# Designing a nanobody against a RecG wedge domain

The target is a RecG wedge domain-containing protein from Phormidium ambiguum IAM M-71.

Target sequence: MLGINHSDAKKLTELGLNTITDLLYYFPREHLSILRTRISEARTGEYVTIAGKIVNHVIFDCRKKPKLTLQKWIVRDKTGRITCTQFYNHSYYRSQQWRVEQYELYNPGAIVLVTGKVKQDK

Starting nanobody, numbered sequentially: QVQLQESGGGLVQAGGSLRLSCVASGRLSDDNYTVWFRQAPGKERKFVAAIAGRRQFYAESVKGRFTISRDNAKNTVHLQMNSLKPEDTAVYYCHSYDEDTLEFYWGKGTQVTVSS

Here is the predicted structure of the unmutated complex.
């Protein structure tokens, strides 16, 4: 199963956009199909941007690496689902404030752009 | 296959308390991560509380009133809700991530209604 590593997620409301259709109008010089990769079209090794809806979002501390925190988004579009992961190697990301802010930002149903490298998921 | 089931919802007057439970049908590891969300009519699902390992996290709107806890012997996560307000009215959902199985699970939700 393919995933996206080193994911940078940006919620559409942070851009002043409320739907995927709004995103299409946000990029008038570029076709969304050129900027955005559909999940089913992602290929290992490519650096891609996907657009979709958050199905799940979790943040957890790695039990064996005390400064490592992982953030995962499961994102779907009409063609599939993909797990997007970001890695943080600093104890700051274990803070209550940062963690709560992330949980409040990335609610299920929120529409996001996620940019990162496609990799084989285990 | 693991499934989650919420219980403990209902109708309560403002200032009252409810205890929600999220029970897994299969065994989850001790390192699973459970998050409660709530969804009011016409609104998106909003974060309420999470338990990850030994740490608990709360949305600002519920901090000091709600407590999340885990009973690993019963494969259950609880959400104790005190000092309930009408704005707490919503369907409450639990979801879990199990780091050992790499699986995500959702419950079907339980209604909480707080009357003024």
């Amino acid at each position: 199963m393919l995933g996206i590593n080193h994911s940078d997620a940006k919620k559409l409301t942070e851009l002043g956009l409320n739907t995927i259709t709004d995103l299409l109008y946000y990029f008038p010089r570029e076709h969304l199909s050129i900027l955005r990769t559909r999940i089913s079209e992602a290929r290992t090794g490519e650096y891609v941007t996907i657009a979709g809806k958050i199905v799940n979002h979790v943040i957890f501390d790695c039990r064996k690496k005390p400064k490592l925190t992982l953030q995962k988004w499961i994102v779907r579009d009409k063609t599939g689902r993909i797990t997007c992961t970001q890695f943080y190697n600093h104890s700051y990301y274990r803070s209550q404030q940062w963690r709560v802010e992330q949980y409040e930002l990335y609610n299920p149903g929120a529409i996001v752009l996620v940019t990162g490298k496609v990799k084989q998921d285990k | 296959q693991v499934q989650l089931q919420e219980s403990g919802g209902g109708l309560v007057q403002a200032g009252g308390s409810l205890r929600l439970s999220c029970v897994a049908s299969g065994r989850l590891s001790d390192d699973n991560y459970t998050v409660w969300f709530r969804q009011a009519p016409g609104k998106e699902r909003k974060f309420v509380a999470a338990i990850a390992g030994r740490r608990q996290f709360y949305a600002e709107s519920v901090k000091g009133r709600f407590t999340i806890s885990r009973d690993n012997a019963k494969n259950t996560v609880h959400l104790q809700m005190n000092s309930l307000k009408p704005e707490d009215t919503a369907v409450y959902y639990c979801h879990s991530y199990d780091e050992d199985t790499l699986e995500f699970y959702w419950g079907k939700g339980t209604q909480v209604t707080v009357s003024s």

All structures and binding effects described here are computed predictions, not measurements.

## Trial 1

Problem: How do F57->L in CDR2 and D100->K and F104->L in CDR3 affect the starting nanobody?

Solution: The variant is predicted to bind worse. Binder L57 still contacts target Q96, R99, V100 and Y103, L104 loses target V58 and I74, and position 100 makes no lasting contact. Smaller side chains may cover the surface less well. The parent sequence, meaning the best so far, changes only when a trial beats it.

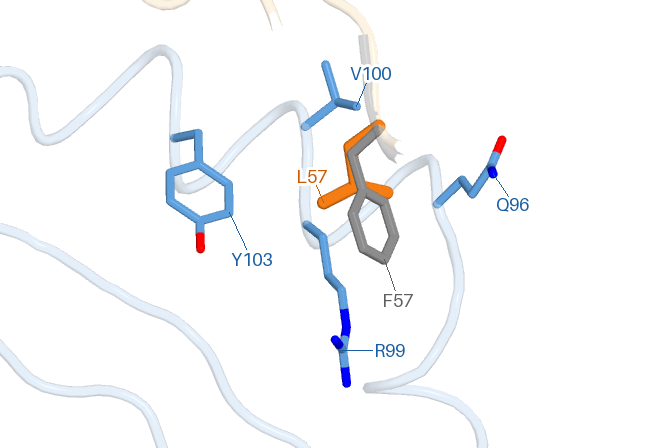
F57->L, old side chain gray and new orange, with target Q96, R99, V100 and Y103 in blue. These views use one predicted model apiece and draw its polar contacts as dashes; the text counts only contacts that most of the models share.

## Trial 2

Problem: What follows from A52->F and F57->L, both in CDR2?

Solution: The modelled interface deteriorates sharply. Binder F52 reaches target R99 and L57 keeps its neighbours, but binder A50 loses target Y103. The bulky new ring may crowd this helix.

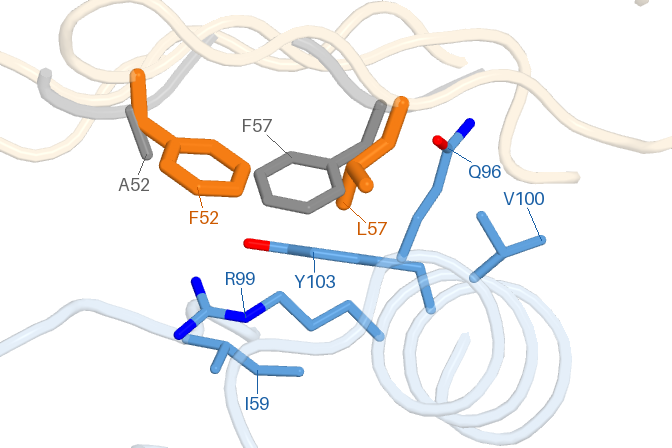
A52->F and F57->L near target R99 and Y103.

## Trial 3

Problem: What do the CDR2 mutations R55->Y and Y58->R do?

Solution: The predicted effect is negative. Binder R55 forms a salt bridge with target D61 and a hydrogen bond to the target R94 backbone, whereas uncharged tyrosine only grazes D61. Binder position 58 stays peripheral.

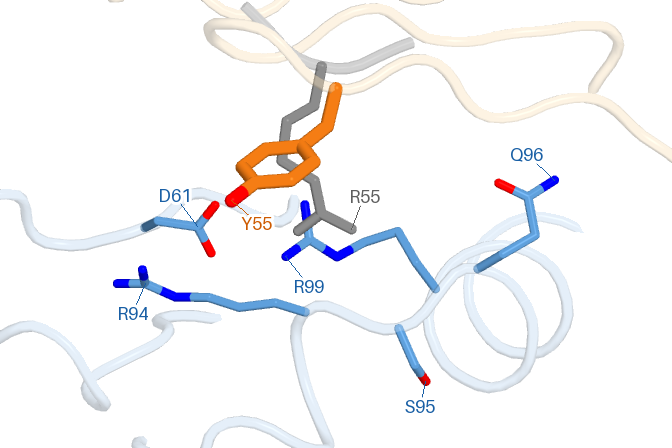
R55->Y near target D61 and R94.

## Trial 4

Problem: What about Y58->R alone?

Solution: It is predicted to be neutral. Either side chain merely brushes target V100, which points to R55->Y as the costly mutation in trial 3.

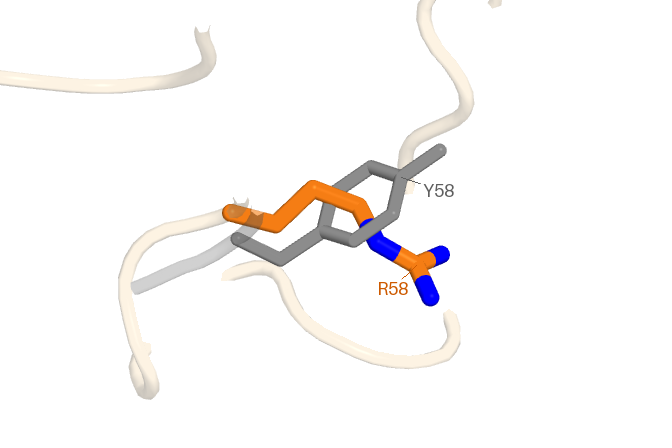
Y58->R, with no target residue close enough to draw.

## Trial 5

Problem: How does F57->L fare with D100->G and F104->Y in CDR3?

Solution: This is expected to be a weaker binder. Binder L57 and Y104 keep the original contacts and G100 has no steady partner, so contacts do not explain it. F57->L recurs in trials 1, 2 and 5, making it a suspect, though never isolated.

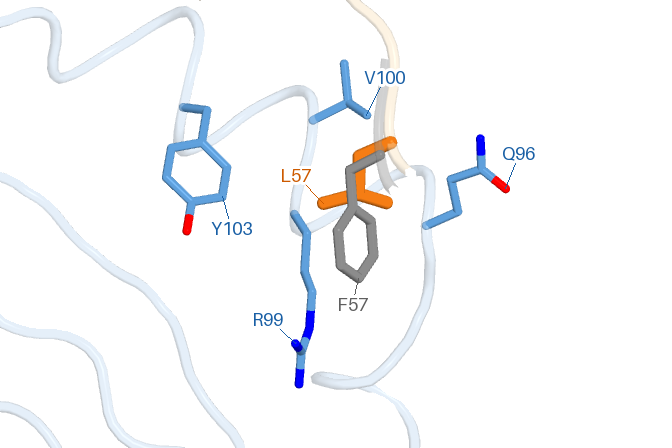
F57->L beside target Q96, R99, V100 and Y103.

## Trial 6

Problem: What results from A50->M and A59->E in CDR2?

Solution: The pair is predicted to be strongly deleterious. Binder M50 still meets target Y103, but E59 puts negative charge near target E104, and hydrogen bonds from binder Q56 and H95 disappear. Repulsion, added bulk or both could be responsible.

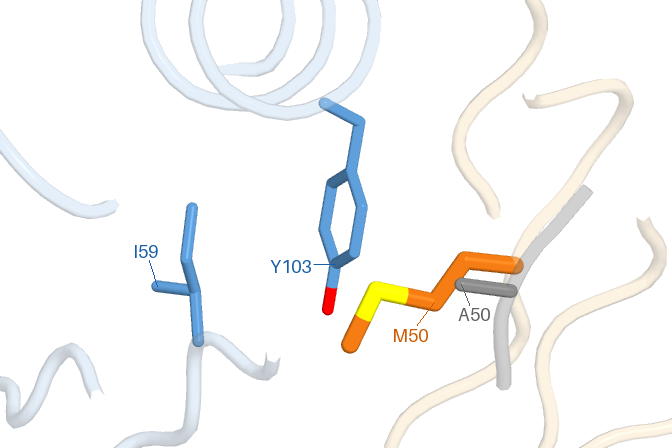
A50->M near target I59 and Y103.

## Trial 7

Problem: Does Y58->L in CDR2 matter?

Solution: Predicted binding is essentially unchanged. Leucine, like tyrosine, only skims target V100. Binder Y33 loses its hydrogen bond to the target D61 backbone without evident cost.

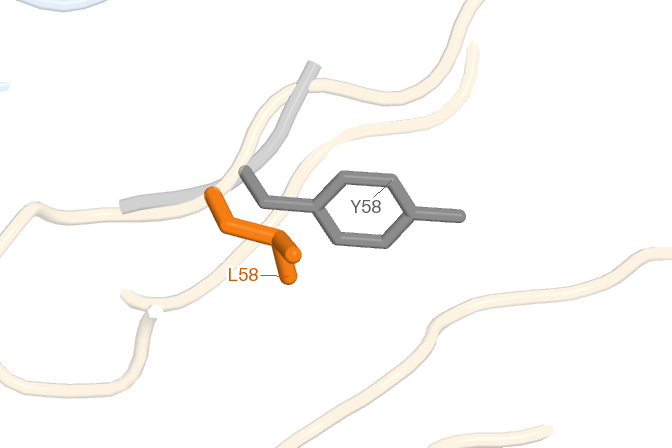
Y58->L, with no target residue within drawing range.

## Trial 8

Problem: How do A50->N and Y58->M in CDR2 compare with the parent sequence?

Solution: The modelled interface holds steady. Binder N50 rests against target Y103 as alanine does, and M58 stays marginal. Position 50 apparently accepts modest growth.

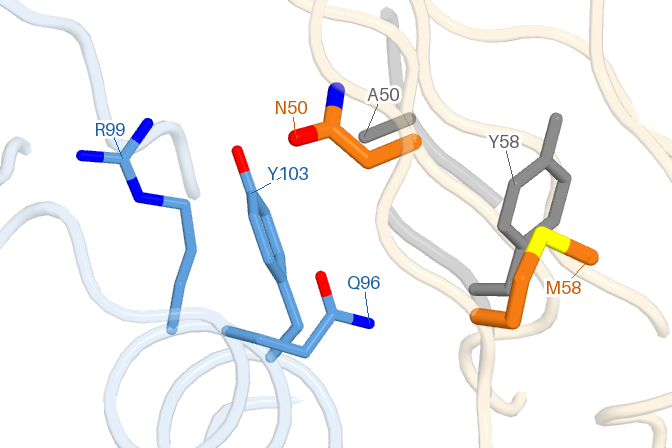
A50->N and Y58->M near target Q96, R99 and Y103.

## Trial 9

Problem: What happens with Y58->A in CDR2 plus Y97->R and F104->N in CDR3?

Solution: The variant is predicted to bind far worse, with no reliable placement on the target. In the parent sequence, Y97 covers target V58, F60 and K72, and F104 covers target N56, V58 and I74. Replacing both rings with polar groups probably undermines this largely hydrophobic patch.

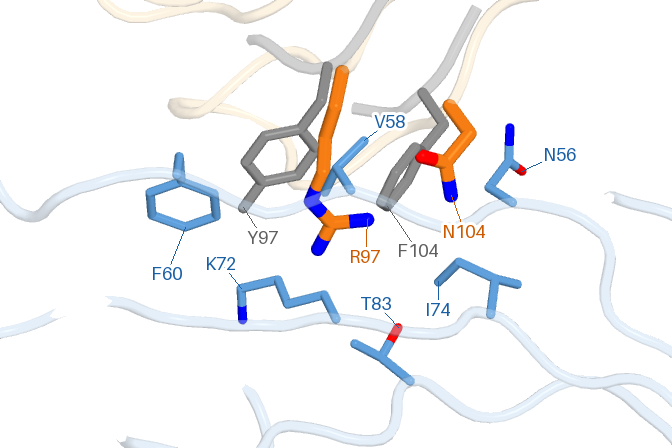
Y97->R and F104->N, overlaid on the parent pose near target V58, F60 and I74.

## Trial 10

Problem: What does reversing a CDR3 charge with E99->R do?

Solution: The mutation is predicted to be beneficial and enters the parent sequence. Arginine keeps the contact with target F60 and adds a hydrogen bond to the target D61 backbone, as binder Y33 loses its own. This anchoring may outweigh the like charge of nearby target R63.

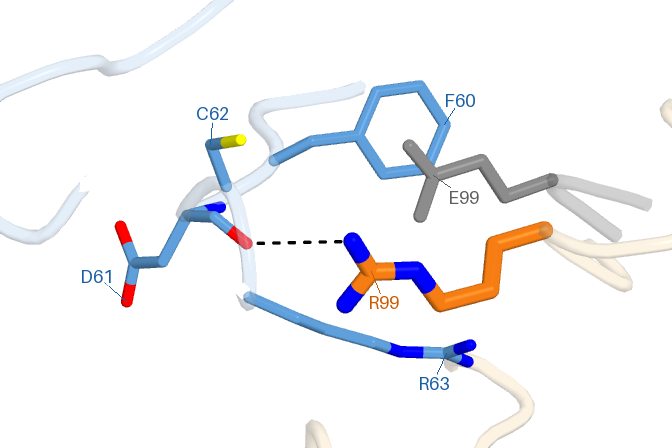
E99->R beside target F60, D61 and R63.

## Trial 11

Problem: What is the effect of F57->Y in CDR2?

Solution: The predicted effect is neutral. Tyrosine hydrogen-bonds to target R99 and the target R94 backbone but gives up packing on target V100 and Y103, while binder R55 loses its bond to R94. Gains and losses seem to cancel.

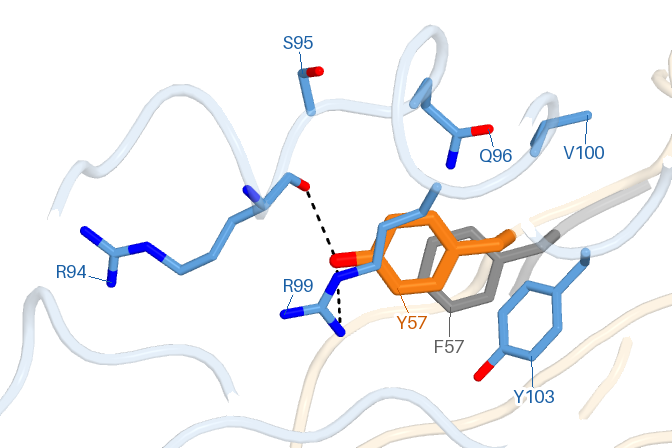
F57->Y among target R94, R99, V100 and Y103.

## Trial 12

Problem: How does F104->H in CDR3 fare?

Solution: It is expected to bind about equally well. Histidine retains target N56 and I74 and reaches V58, so a more polar ring appears acceptable.

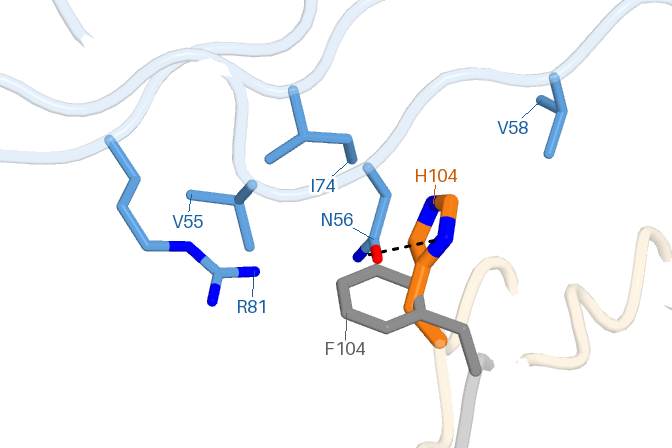
F104->H near target N56, V58 and I74.

## Trial 13

Problem: And F104->L by itself?

Solution: Predicted binding stays level. Leucine keeps target N56 but loses I74, which binder Y97 picks up, perhaps compensating.

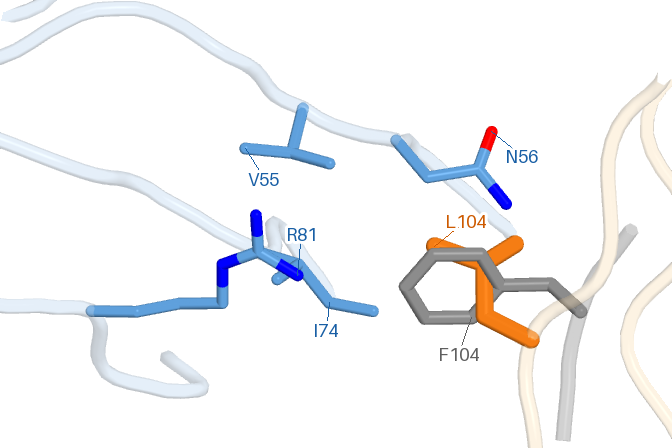
F104->L near target N56 and I74.

## Trial 14

Problem: What does L28->V in CDR1 change?

Solution: It is predicted to be neutral, consistent with neither side chain making lasting contact with the target.

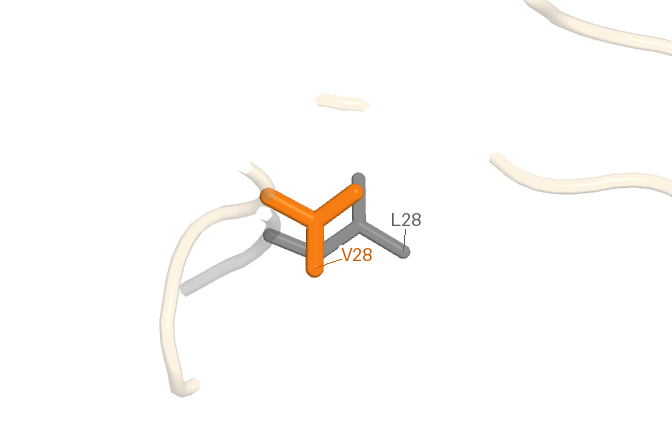
L28->V, with no target residue near enough to show.

## Trial 15

Problem: How does the branched side chain of F104->I perform in CDR3?

Solution: The modelled interface neither improves nor deteriorates. Isoleucine preserves packing on target N56 and I74, suggesting that aromaticity is optional here.

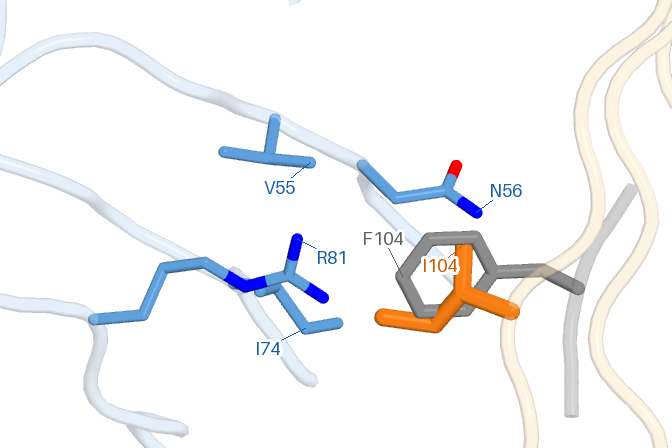
F104->I beside target N56 and I74.

## Trial 16

Problem: What comes of combining Y33->P in CDR1 with F57->Y in CDR2?

Solution: The pair is predicted to bind better, and both mutations join the parent sequence. Binder P33 touches target V58 as well as F60, and A52 also reaches F60. Binder Y57 makes its hydrogen bonds from trial 11 while keeping target V100, though binder R55 loses its salt bridge. Since F57->Y alone is neutral, compact proline may permit a closer fit, by itself or together with tyrosine.

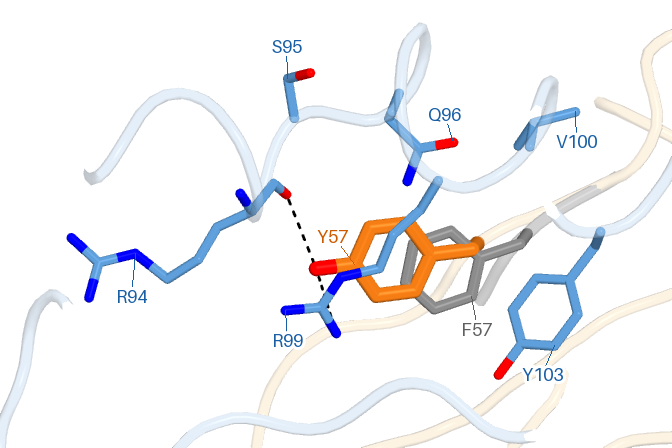
F57->Y near target R94, Q96, R99 and V100.

## Trial 17

Problem: What follows from R55->G in CDR2 and F104->S in CDR3?

Solution: The predicted effect is neutral. Glycine drops the contact with target R94, while serine trades broad packing for a hydrogen bond to target N56. With its salt bridge already gone, binder R55 may have little left to contribute.

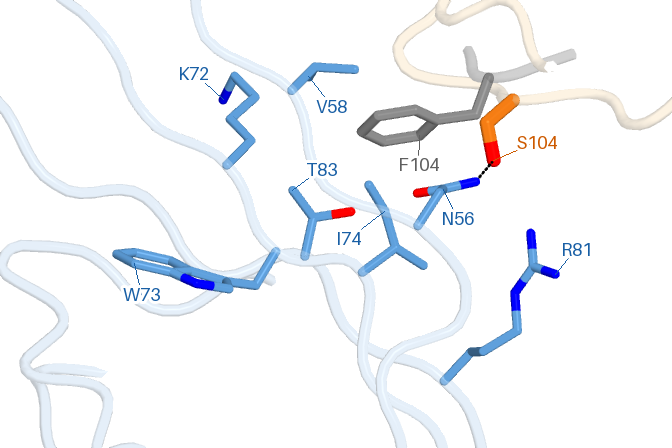
F104->S near target N56, V58 and I74.

## Trial 18

Problem: How do R99->Y and F104->D in CDR3 fare?

Solution: The result is expected to be a weaker binder. Binder Y99 keeps target F60 but loses R63 and the bond to the D61 backbone. Binder D104 hydrogen-bonds to target N56 in place of packing. Serine's tolerated version of that trade suggests the cost lies at position 99 or in aspartate's charge.

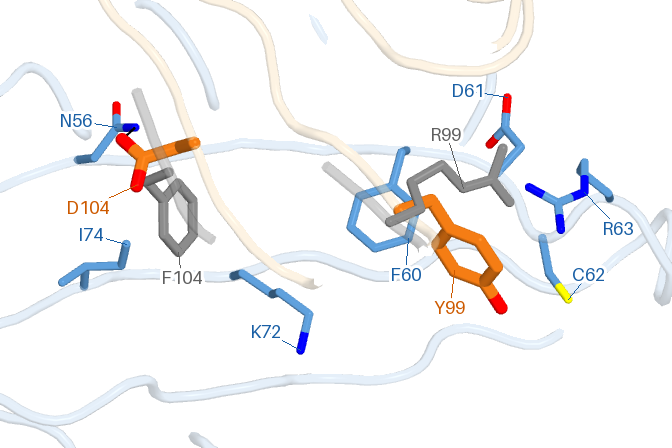
R99->Y and F104->D near target N56, F60, D61 and R63.

## Trial 19

Problem: What do L28->I and N32->L in CDR1 do alongside R99->E in CDR3?

Solution: The modelled interface improves, and all three mutations are kept. Binder E99 packs against target F60, C62 and R63, forming a salt bridge and a backbone hydrogen bond with R63, while binder D31 loses its bridge to R63. Binder I28 and L32 make no steady contact. Since arginine beats glutamate in trial 10, the reshaped CDR1 may let glutamate sit better, but no mutation is isolated.

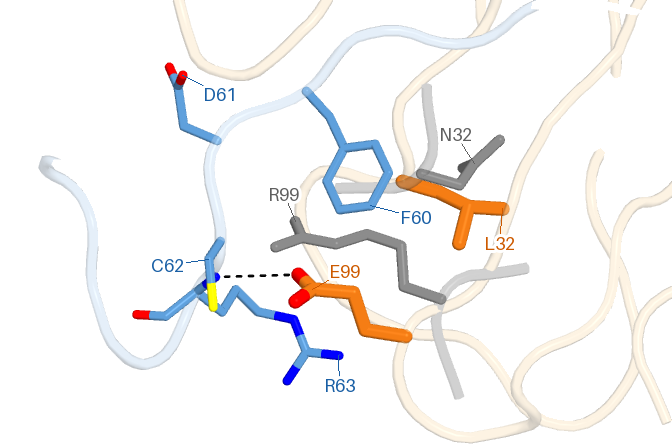
R99->E and N32->L near target F60, C62 and R63.

## What this target wants

The best design carries L28->I, N32->L, Y33->P and F57->Y, with position 99 back at glutamate. It is predicted to bind far better than the starting nanobody, with a confidently modelled interface.

Final sequence: QVQLQESGGGLVQAGGSLRLSCVASGRISDDLPTVWFRQAPGKERKFVAAIAGRRQYYAESVKGRFTISRDNAKNTVHLQMNSLKPEDTAVYYCHSYDEDTLEFYWGKGTQVTVSS

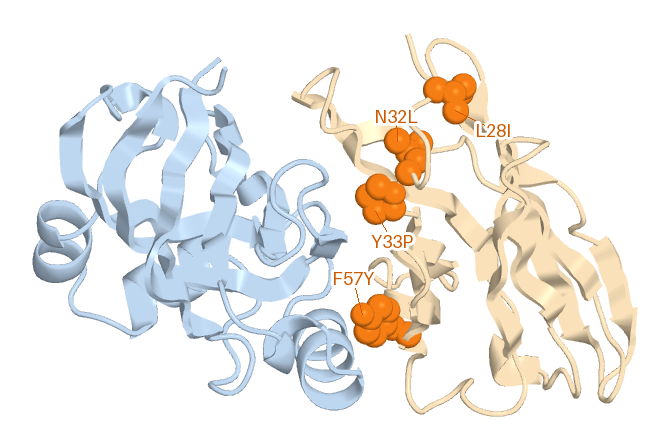
The final complex, target pale blue and binder pale orange, with side chains differing from the start as orange spheres.

The predictions favor hydrophobic cover for target V58 and F60, supplied by binder P33 and Y97. At binder position 57 they favor an aromatic ring against the target's Q96–V100 helix, with tyrosine adding hydrogen bonds when paired with P33. Binder position 99 does best with a charged side chain that hydrogen-bonds to the backbone around target D61–R63: arginine with the original CDR1, glutamate in the final design.

Binder framework residues F37, R45 and F47 hold the target's N107–P108 loop, and H95 bonds to target N56, though no trial mutates them. Binder positions 28, 58 and 104 tolerate the single substitutions tried.

With less certainty, since these come in combinations, the predictions disfavor leucine at binder position 57, bulk at 50 or 52, an acid at 59 facing target E104, tyrosine at 99 with aspartate at 104, removing R55 while it bridges to target D61, and replacing both Y97 and F104 with polar residues.